The surface this nanobody covers is a set of beta strands and adjoining loop residues on a DUF4307 domain-containing protein from Actinomycetota, where small hydrophobic side chains lie among charged and polar ones. All structures here are computed rather than measured, and each change in binding reflects how a predictive model rates that variant's interface.

Target sequence: MSQDKSQFDFNDRYGIKPARTWVRYAAVTAVLGAAWLLWAGLHHAQPALRSELISFITQDPRNPEIRYSIYREDGSQKVICTLAARDFDMNVVGQIEDTIEAGAKDVQRVISIPTRADAVNVGIERCRLIP

Starting nanobody sequence: QVQLVESGGGLVQAGGSLRLSCAASGRTSSINFMGWFRQAPGKEREFVAAIGVRSGGTYYADSVKGRFTISRDNAKNTVYLQMNSLKPEDTAVYYCAANDKGIQYGDEASGYDYWGQGTQVTVSS

Predicted complex (target, then binder):
């Protein structure tokens, strides 16, 4: 690689400066881009509250059971989860709010949901934190 | 009002087996779950196993899964805990419990539930 200082006058014809200025801008941009990607990745790492359906049982379709878990980043906050049981046509036939008191960050619950008609499916509608 | 009476506790060698029984009486129609908690000396009460009275669903703490089996006698309001491959760390007072709301894994035993007096299980090494 024999690109030396004698090329300054030659490169002016194309409006081209020695590549060292562009390399510094490219390096700075790459560092800033990497820092931004790292920062963005850290900000999207985990939500403050997650919920997961583990299983459900509809052997008694008027009293289905749901097993689910939540994870909360701040164990001092209560969680309310709305749980719903649905019939074959996806109509809600039973719904309750399950309150998880402040405590452990990882919590598993098993809840029975009384219904007004036969349920074939049970799920978590939503969970929210209570300040 | 519900009354729970445990039986079947005792002393057993490590690797041995015991079967606990819990008989429920009184106004049992409000009960959705029956199960077992245990409390070792100096430790907090912990969940062991539960069965959904209507569903027949069974639930176990990770520490006992594969070794303990919970069952229910449909003709009686009686729940059994078959404890196999017992270890010294299983030594505790075992409490039968029942509730109308639900169960949570871990140390939340809550005041909703009806409790028995407890039965001692001792596993010697």
């Amino acid at each position: 690689m024999s690109q030396d200082k004698s090329q300054f006058d030659f490169n002016d014809r194309y409006g081209i400066k020695p590549a060292r200025t562009w390399v510094r801008y490219a390096a700075v941009t790459a560092v800033l881009g990497a820092a931004w990607l790292l920062w963005a990745g850290l900000h999207h790492a985990q939500p403050a509250l997650r919920s997961e359906l583990i299983s459900f049982i509809t052997q008694d379709p008027r009293n289905p059971e749901i097993r689910y878990s939540i994870y909360r980043e701040d164990g001092s906050q209560k969680v309310i989860c709305t749980l719903a049981a649905r019939d074959f046509d996806m109509n809600v036939v039973g719904q309750i709010e399950d309150t998880i008191e402040a405590g452990a960050k990882d919590v598993q619950r098993v809840i029975s949901i009384p219904t007004r008609a036969d349920a074939v499916n049970v799920g978590i509608e939503r969970c929210r934190l209570i300040p | 009002q519900v009354q729970l009476v445990e039986s079947g506790g005792g002393l057993v060698q490590a690797g041995g087996s015991l079967r606990l029984s819990c008989a429920a009486s009184g106004r049992t129609s409000s009960i959705n779950f029956m199960g077992w908690f245990r409390q070792a000396p100096g430790k907090e009460r912990e969940f062991v196993a539960a069965i959904g009275v209507r569903s027949g669903g069974t639930y176990y703490a990770d520490s006992v899964k594969g070794r303990f089996t919970i069952s229910r006698d449909n003709a009686k309001n009686t729940v059994y805990l078959q404890m196999n491959s017992l270890k010294p760390e299983d030594t505790a007072v075992y409490y039968c419990a029942a509730n109308d709301k639900g169960i949570q894994y871990g140390d939340e035993a809550s005041g909703y539930d009806y409790w028995g007096q407890g039965t001692q299980v001792t596993v010697s090494s």

Residues are numbered sequentially along each chain, not by an antibody scheme. In the starting model, the binder's CDR3 runs alongside the target strand from V107 to S112, while CDR1 and CDR2 reach that strand and the target's N63, E65 and R67. Each round makes one replacement in the binder and compares it with the reference, the best design up to that point.

Introducing Y59V into CDR2 should make binding weaker. The original tyrosine donates a hydrogen bond to the target's E65 and lays its ring against the target's R67 and V110. With valine, the model finds no reliable placement for the binder. A short, branched side chain has neither the reach nor the hydroxyl of tyrosine, which probably accounts for the loss.

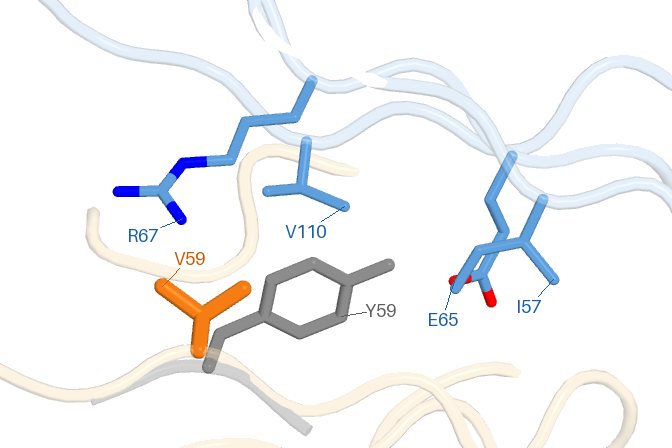
Y59V laid onto the reference pose near the target's I57, E65, R67 and V110, with the old side chain gray, the new one orange and target residues blue. Each close-up shows one of several predicted models, with close polar atoms joined by dashes; the description keeps to bonds found in a majority of the models.

F33V in CDR1, compared with the reference, produces looser predicted binding. The phenylalanine rests against the target's E65, V110 and S112, bridging neighbouring parts of the surface, and the valine variant has no dependable docked arrangement. Valine keeps the hydrophobic character, so the missing ingredient is likely the breadth of the ring.

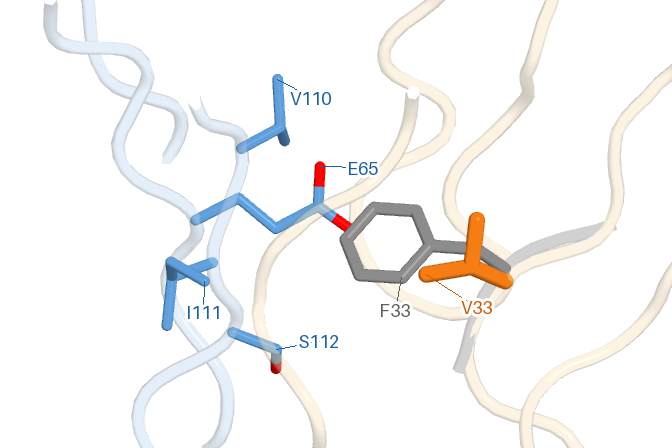
F33V superimposed on the reference pose, with the target's E65, V110, I111 and S112.

If Y59Q is tested, it should come out behind the reference. Glutamine could in principle inherit the tyrosine's hydrogen bond to the target's E65, but it offers no aromatic face to the target's R67 and V110, and the modelled complex becomes uncertain. Hydrogen-bonding capacity alone appears insufficient here.

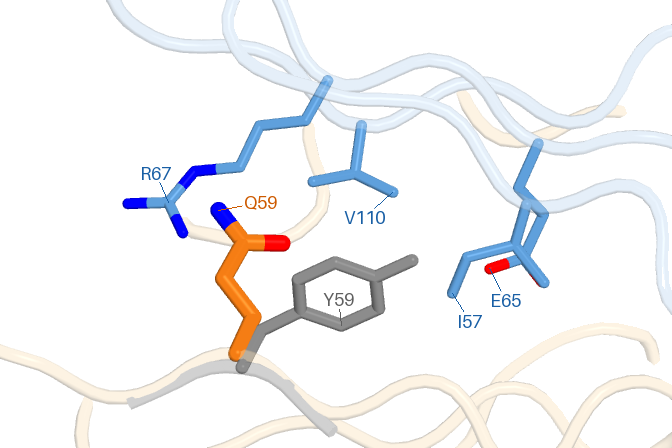
Y59Q laid onto the reference pose beside the target's I57, E65, R67 and V110.

Y105T, applied to CDR3, yields a binder predicted to be about equivalent to the reference. The tyrosine lies against the target's R67 and Q108 and forms a backbone hydrogen bond with Q108, whereas threonine only grazes the target's Q108 and V110. The contacts do not explain why this loss costs so little. With no gain, the tyrosine stays.

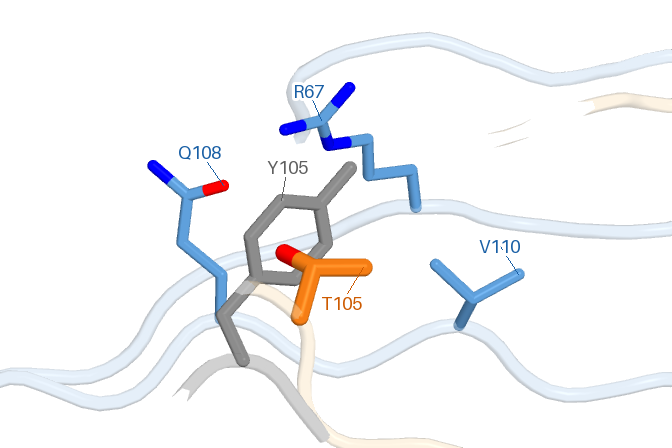
Y105T with the target's R67, Q108 and V110.

The Y59M variant shows reduced predicted binding, and the model cannot settle on how it docks. Methionine is long and hydrophobic enough to cover some of the target's R67 and V110, but cannot replace the hydroxyl's bond to the target's E65. Taken with valine and glutamine, this suggests that the position benefits from a flat ring and a polar tip together.

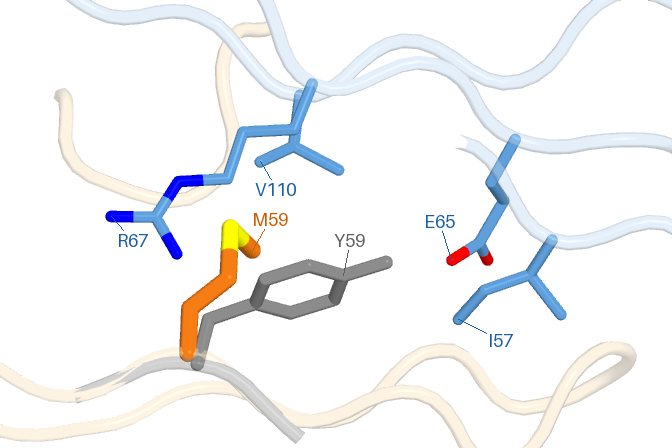
Y59M superimposed on the reference pose near the target's I57, E65, R67 and V110.

Put simply, G52L in CDR2 is expected to make the binder hold the target less tightly. The glycine only brushes the target's E65, and leucine leaves the complex without a trustworthy pose. A bulky side chain may crowd the place where the binder's S55 and Y59 bond to that glutamate, or may distort the loop.

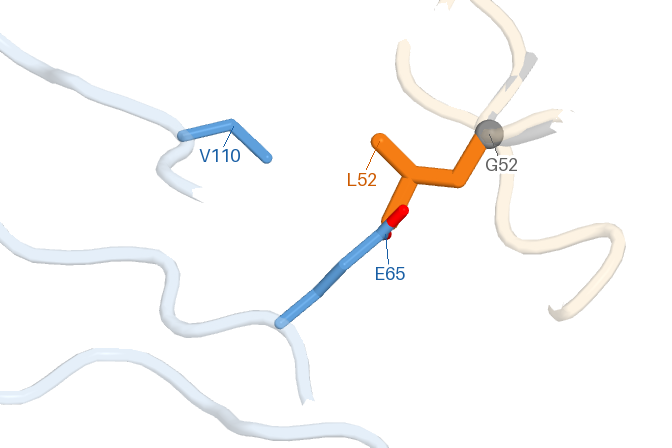
G52L laid onto the reference pose, with the target's E65 and V110.

Making the I103F replacement in CDR3 should tighten binding. Both residues contact the target's V110 and share a backbone hydrogen bond with it, but the phenylalanine variant also gains a backbone hydrogen bond between the binder's K101 and the target's S112. The ring may seat the loop so that it pairs with a longer stretch of the target strand. I103F joins the reference.

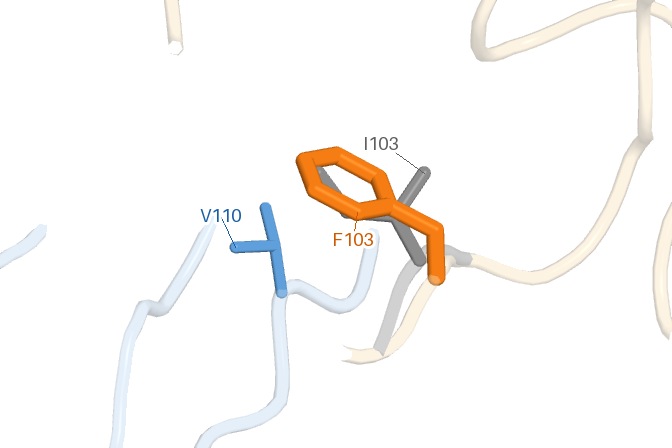
I103F beside the target's V110.

Q104W in CDR3, set against this reference, produces much looser predicted binding. The glutamine lies along the target's V107 and R109 and hydrogen-bonds to the arginine; with tryptophan, no credible pose remains. The indole lacks the amide oxygen that can accept a bond from arginine, and its bulk may disturb the strand pairing on either side.

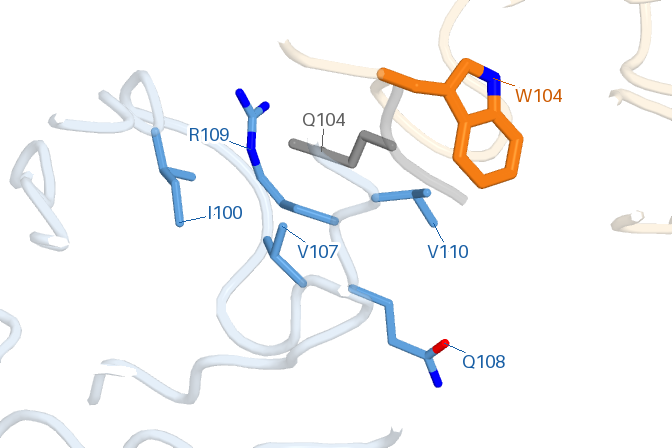
Q104W superimposed on the reference pose among the target's I100, V107, Q108, R109 and V110.

If N99S is tested, it should rank ahead of the reference. Neither asparagine nor serine at this CDR3 position makes steady contact with the target, yet the binder's Y105 gains a hydrogen bond to the target's R67. The effect is presumably indirect, with the smaller residue letting the loop settle differently. N99S is carried forward.

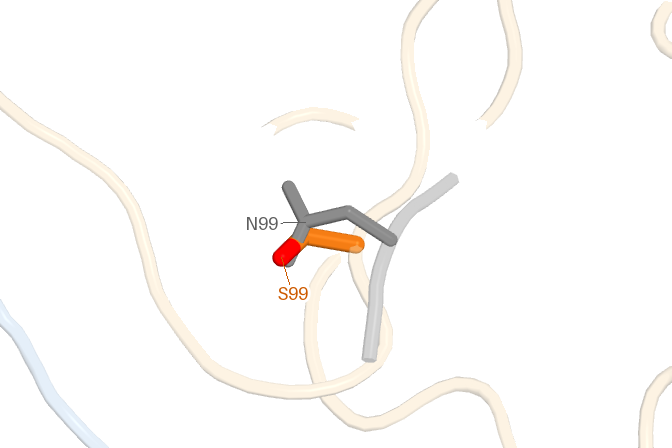
N99S, with no target residue close enough to be drawn.

F103I, which restores the starting residue while keeping S99, yields a far looser binder in the prediction. Isoleucine retains the side-chain contact and backbone bond with the target's V110. However, the bond from the binder's K101 to the target's S112 disappears, as does the one from the binder's Y105 to the target's R67. The phenylalanine thus seems to support contacts along the loop, including the one that arrived with N99S, and it is retained.

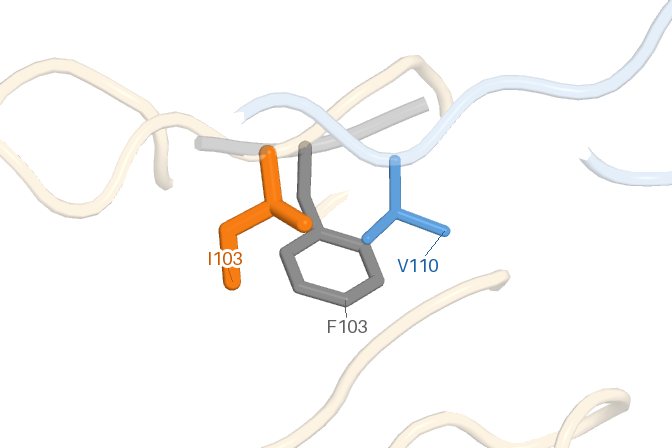
F103I next to the target's V110.

The S110W variant shows improved predicted binding. Serine at this CDR3 position scarcely reaches the target's R109, while tryptophan lies against both R109 and I111 of the target. A broad indole suits this pair, since it can cover the arginine's long side chain and the hydrophobic isoleucine at once. S110W enters the reference.

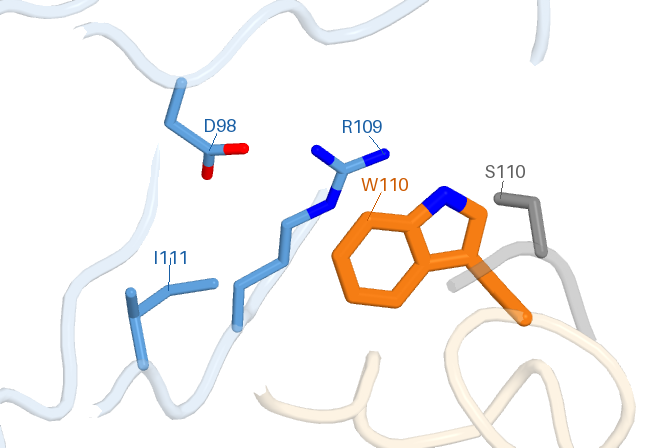
S110W with the target's D98, R109 and I111.

In short, A109G should leave the binder holding the target about as tightly as before. This CDR3 position has no persistent target contact as either alanine or glycine, so removing the methyl group takes nothing obvious from the interface. The reference keeps alanine.

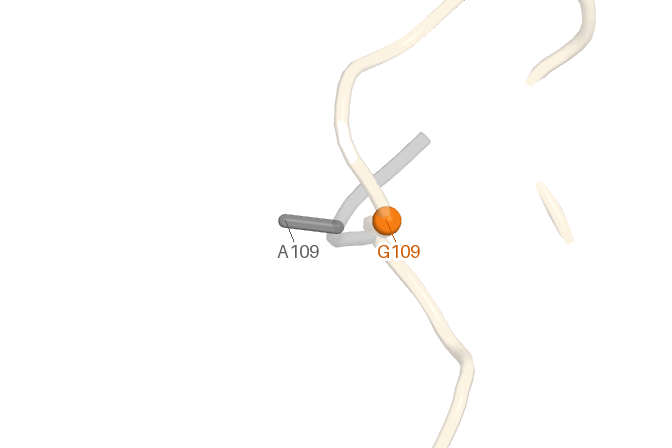
A109G, with no target residue near enough to be shown.

Adding R54G to the binder should weaken binding. In the reference, this CDR2 arginine leans against the target's loop residues D60 and N63, whereas glycine makes no lasting contact. The long, positive side chain plausibly suits this polar, acidic edge of the site, and glycine may also make CDR2 more flexible.

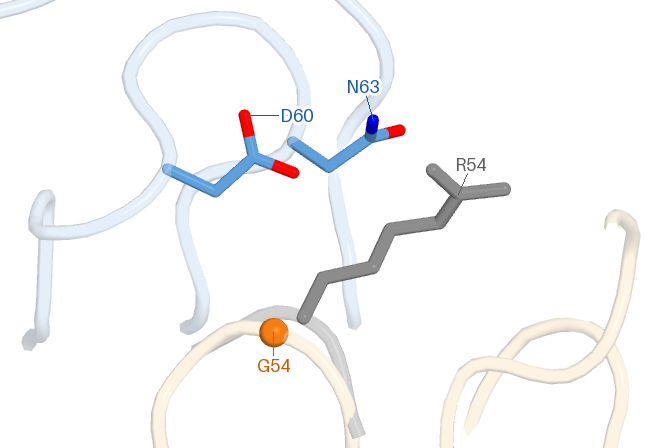
R54G near the target's D60 and N63.

N32F in CDR1, compared with the reference, gives much weaker predicted binding. The asparagine sits against the target's S112, and the phenylalanine variant cannot be placed with confidence. A large nonpolar ring probably fits poorly beside this small polar residue, whose backbone also bonds to the binder's K101.

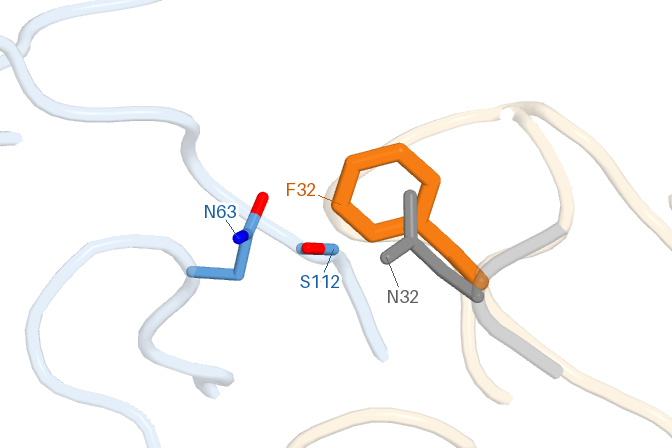
N32F laid onto the reference pose, with the target's N63 and S112.

If D107S is tested, it should finish ahead of the reference. Neither residue at this CDR3 position touches the target consistently, and the one change elsewhere is that the binder's S55 loses contact with the target's I57. The contacts do not account for the gain, though removing a negative charge could alter the loop's preferred shape. D107S is kept.

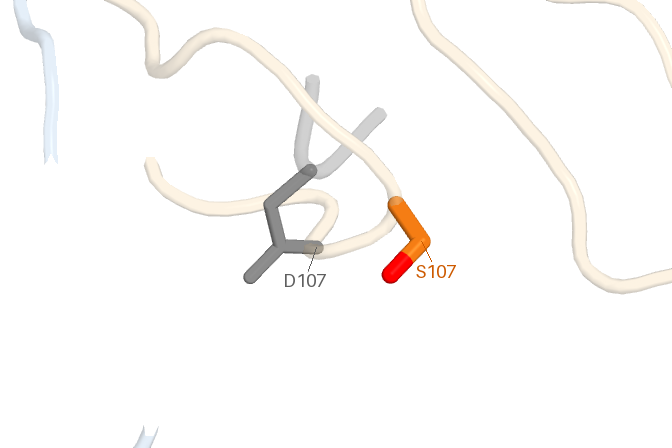
D107S, with no target residue within drawing range.

The best design overall combines N99S, I103F, D107S and S110W, all in CDR3. Its predicted binding is far better than that of the starting nanobody, and its interface is modelled with confidence.

Final nanobody sequence: QVQLVESGGGLVQAGGSLRLSCAASGRTSSINFMGWFRQAPGKEREFVAAIGVRSGGTYYADSVKGRFTISRDNAKNTVYLQMNSLKPEDTAVYYCAASDKGFQYGSEAWGYDYWGQGTQVTVSS

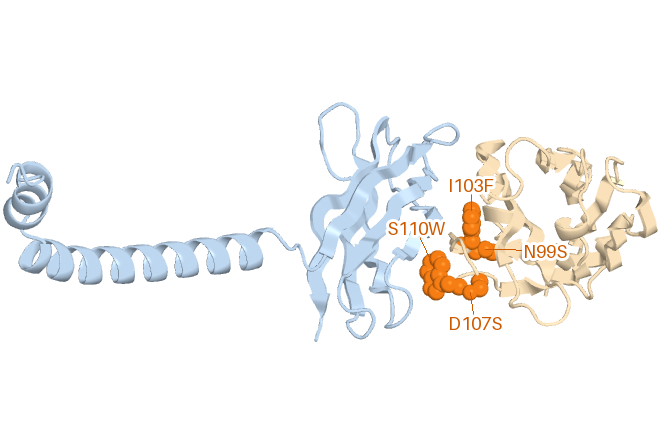
The whole final complex, with the target pale blue, the binder pale orange and the side chains that differ from the start as orange spheres.

For this target, the predictions favor a CDR3 that pairs backbone to backbone with the exposed strand, joining the binder's K101, F103 and Y105 to the target's S112, V110 and Q108, respectively. Within that loop, they prefer phenylalanine to isoleucine at 103, a slender hydrogen-bonding glutamine at 104 facing the target's R109, and tryptophan at 110 over the target's R109 and I111. Serine is favored at binder positions 99 and 107, apparently for indirect reasons. Binder position 109 tolerates glycine, and 105 tolerated threonine in the starting design, before its tyrosine gained a bond to the target's R67.

Outside CDR3, the models favor the binder's aromatic F33 and Y59 around the target's V110, hydroxyls from the binder's S55 and Y59 directed at the target's E65, and a long arginine at binder position 54 reaching the target's loop. They argue against shrinking binder residues 33 or 54, giving up the tyrosine at 59, or adding bulk at 32, 52 or 104. The binder's framework K65 remains close to the like-charged R67 of the target, a possible repulsion that no round tests.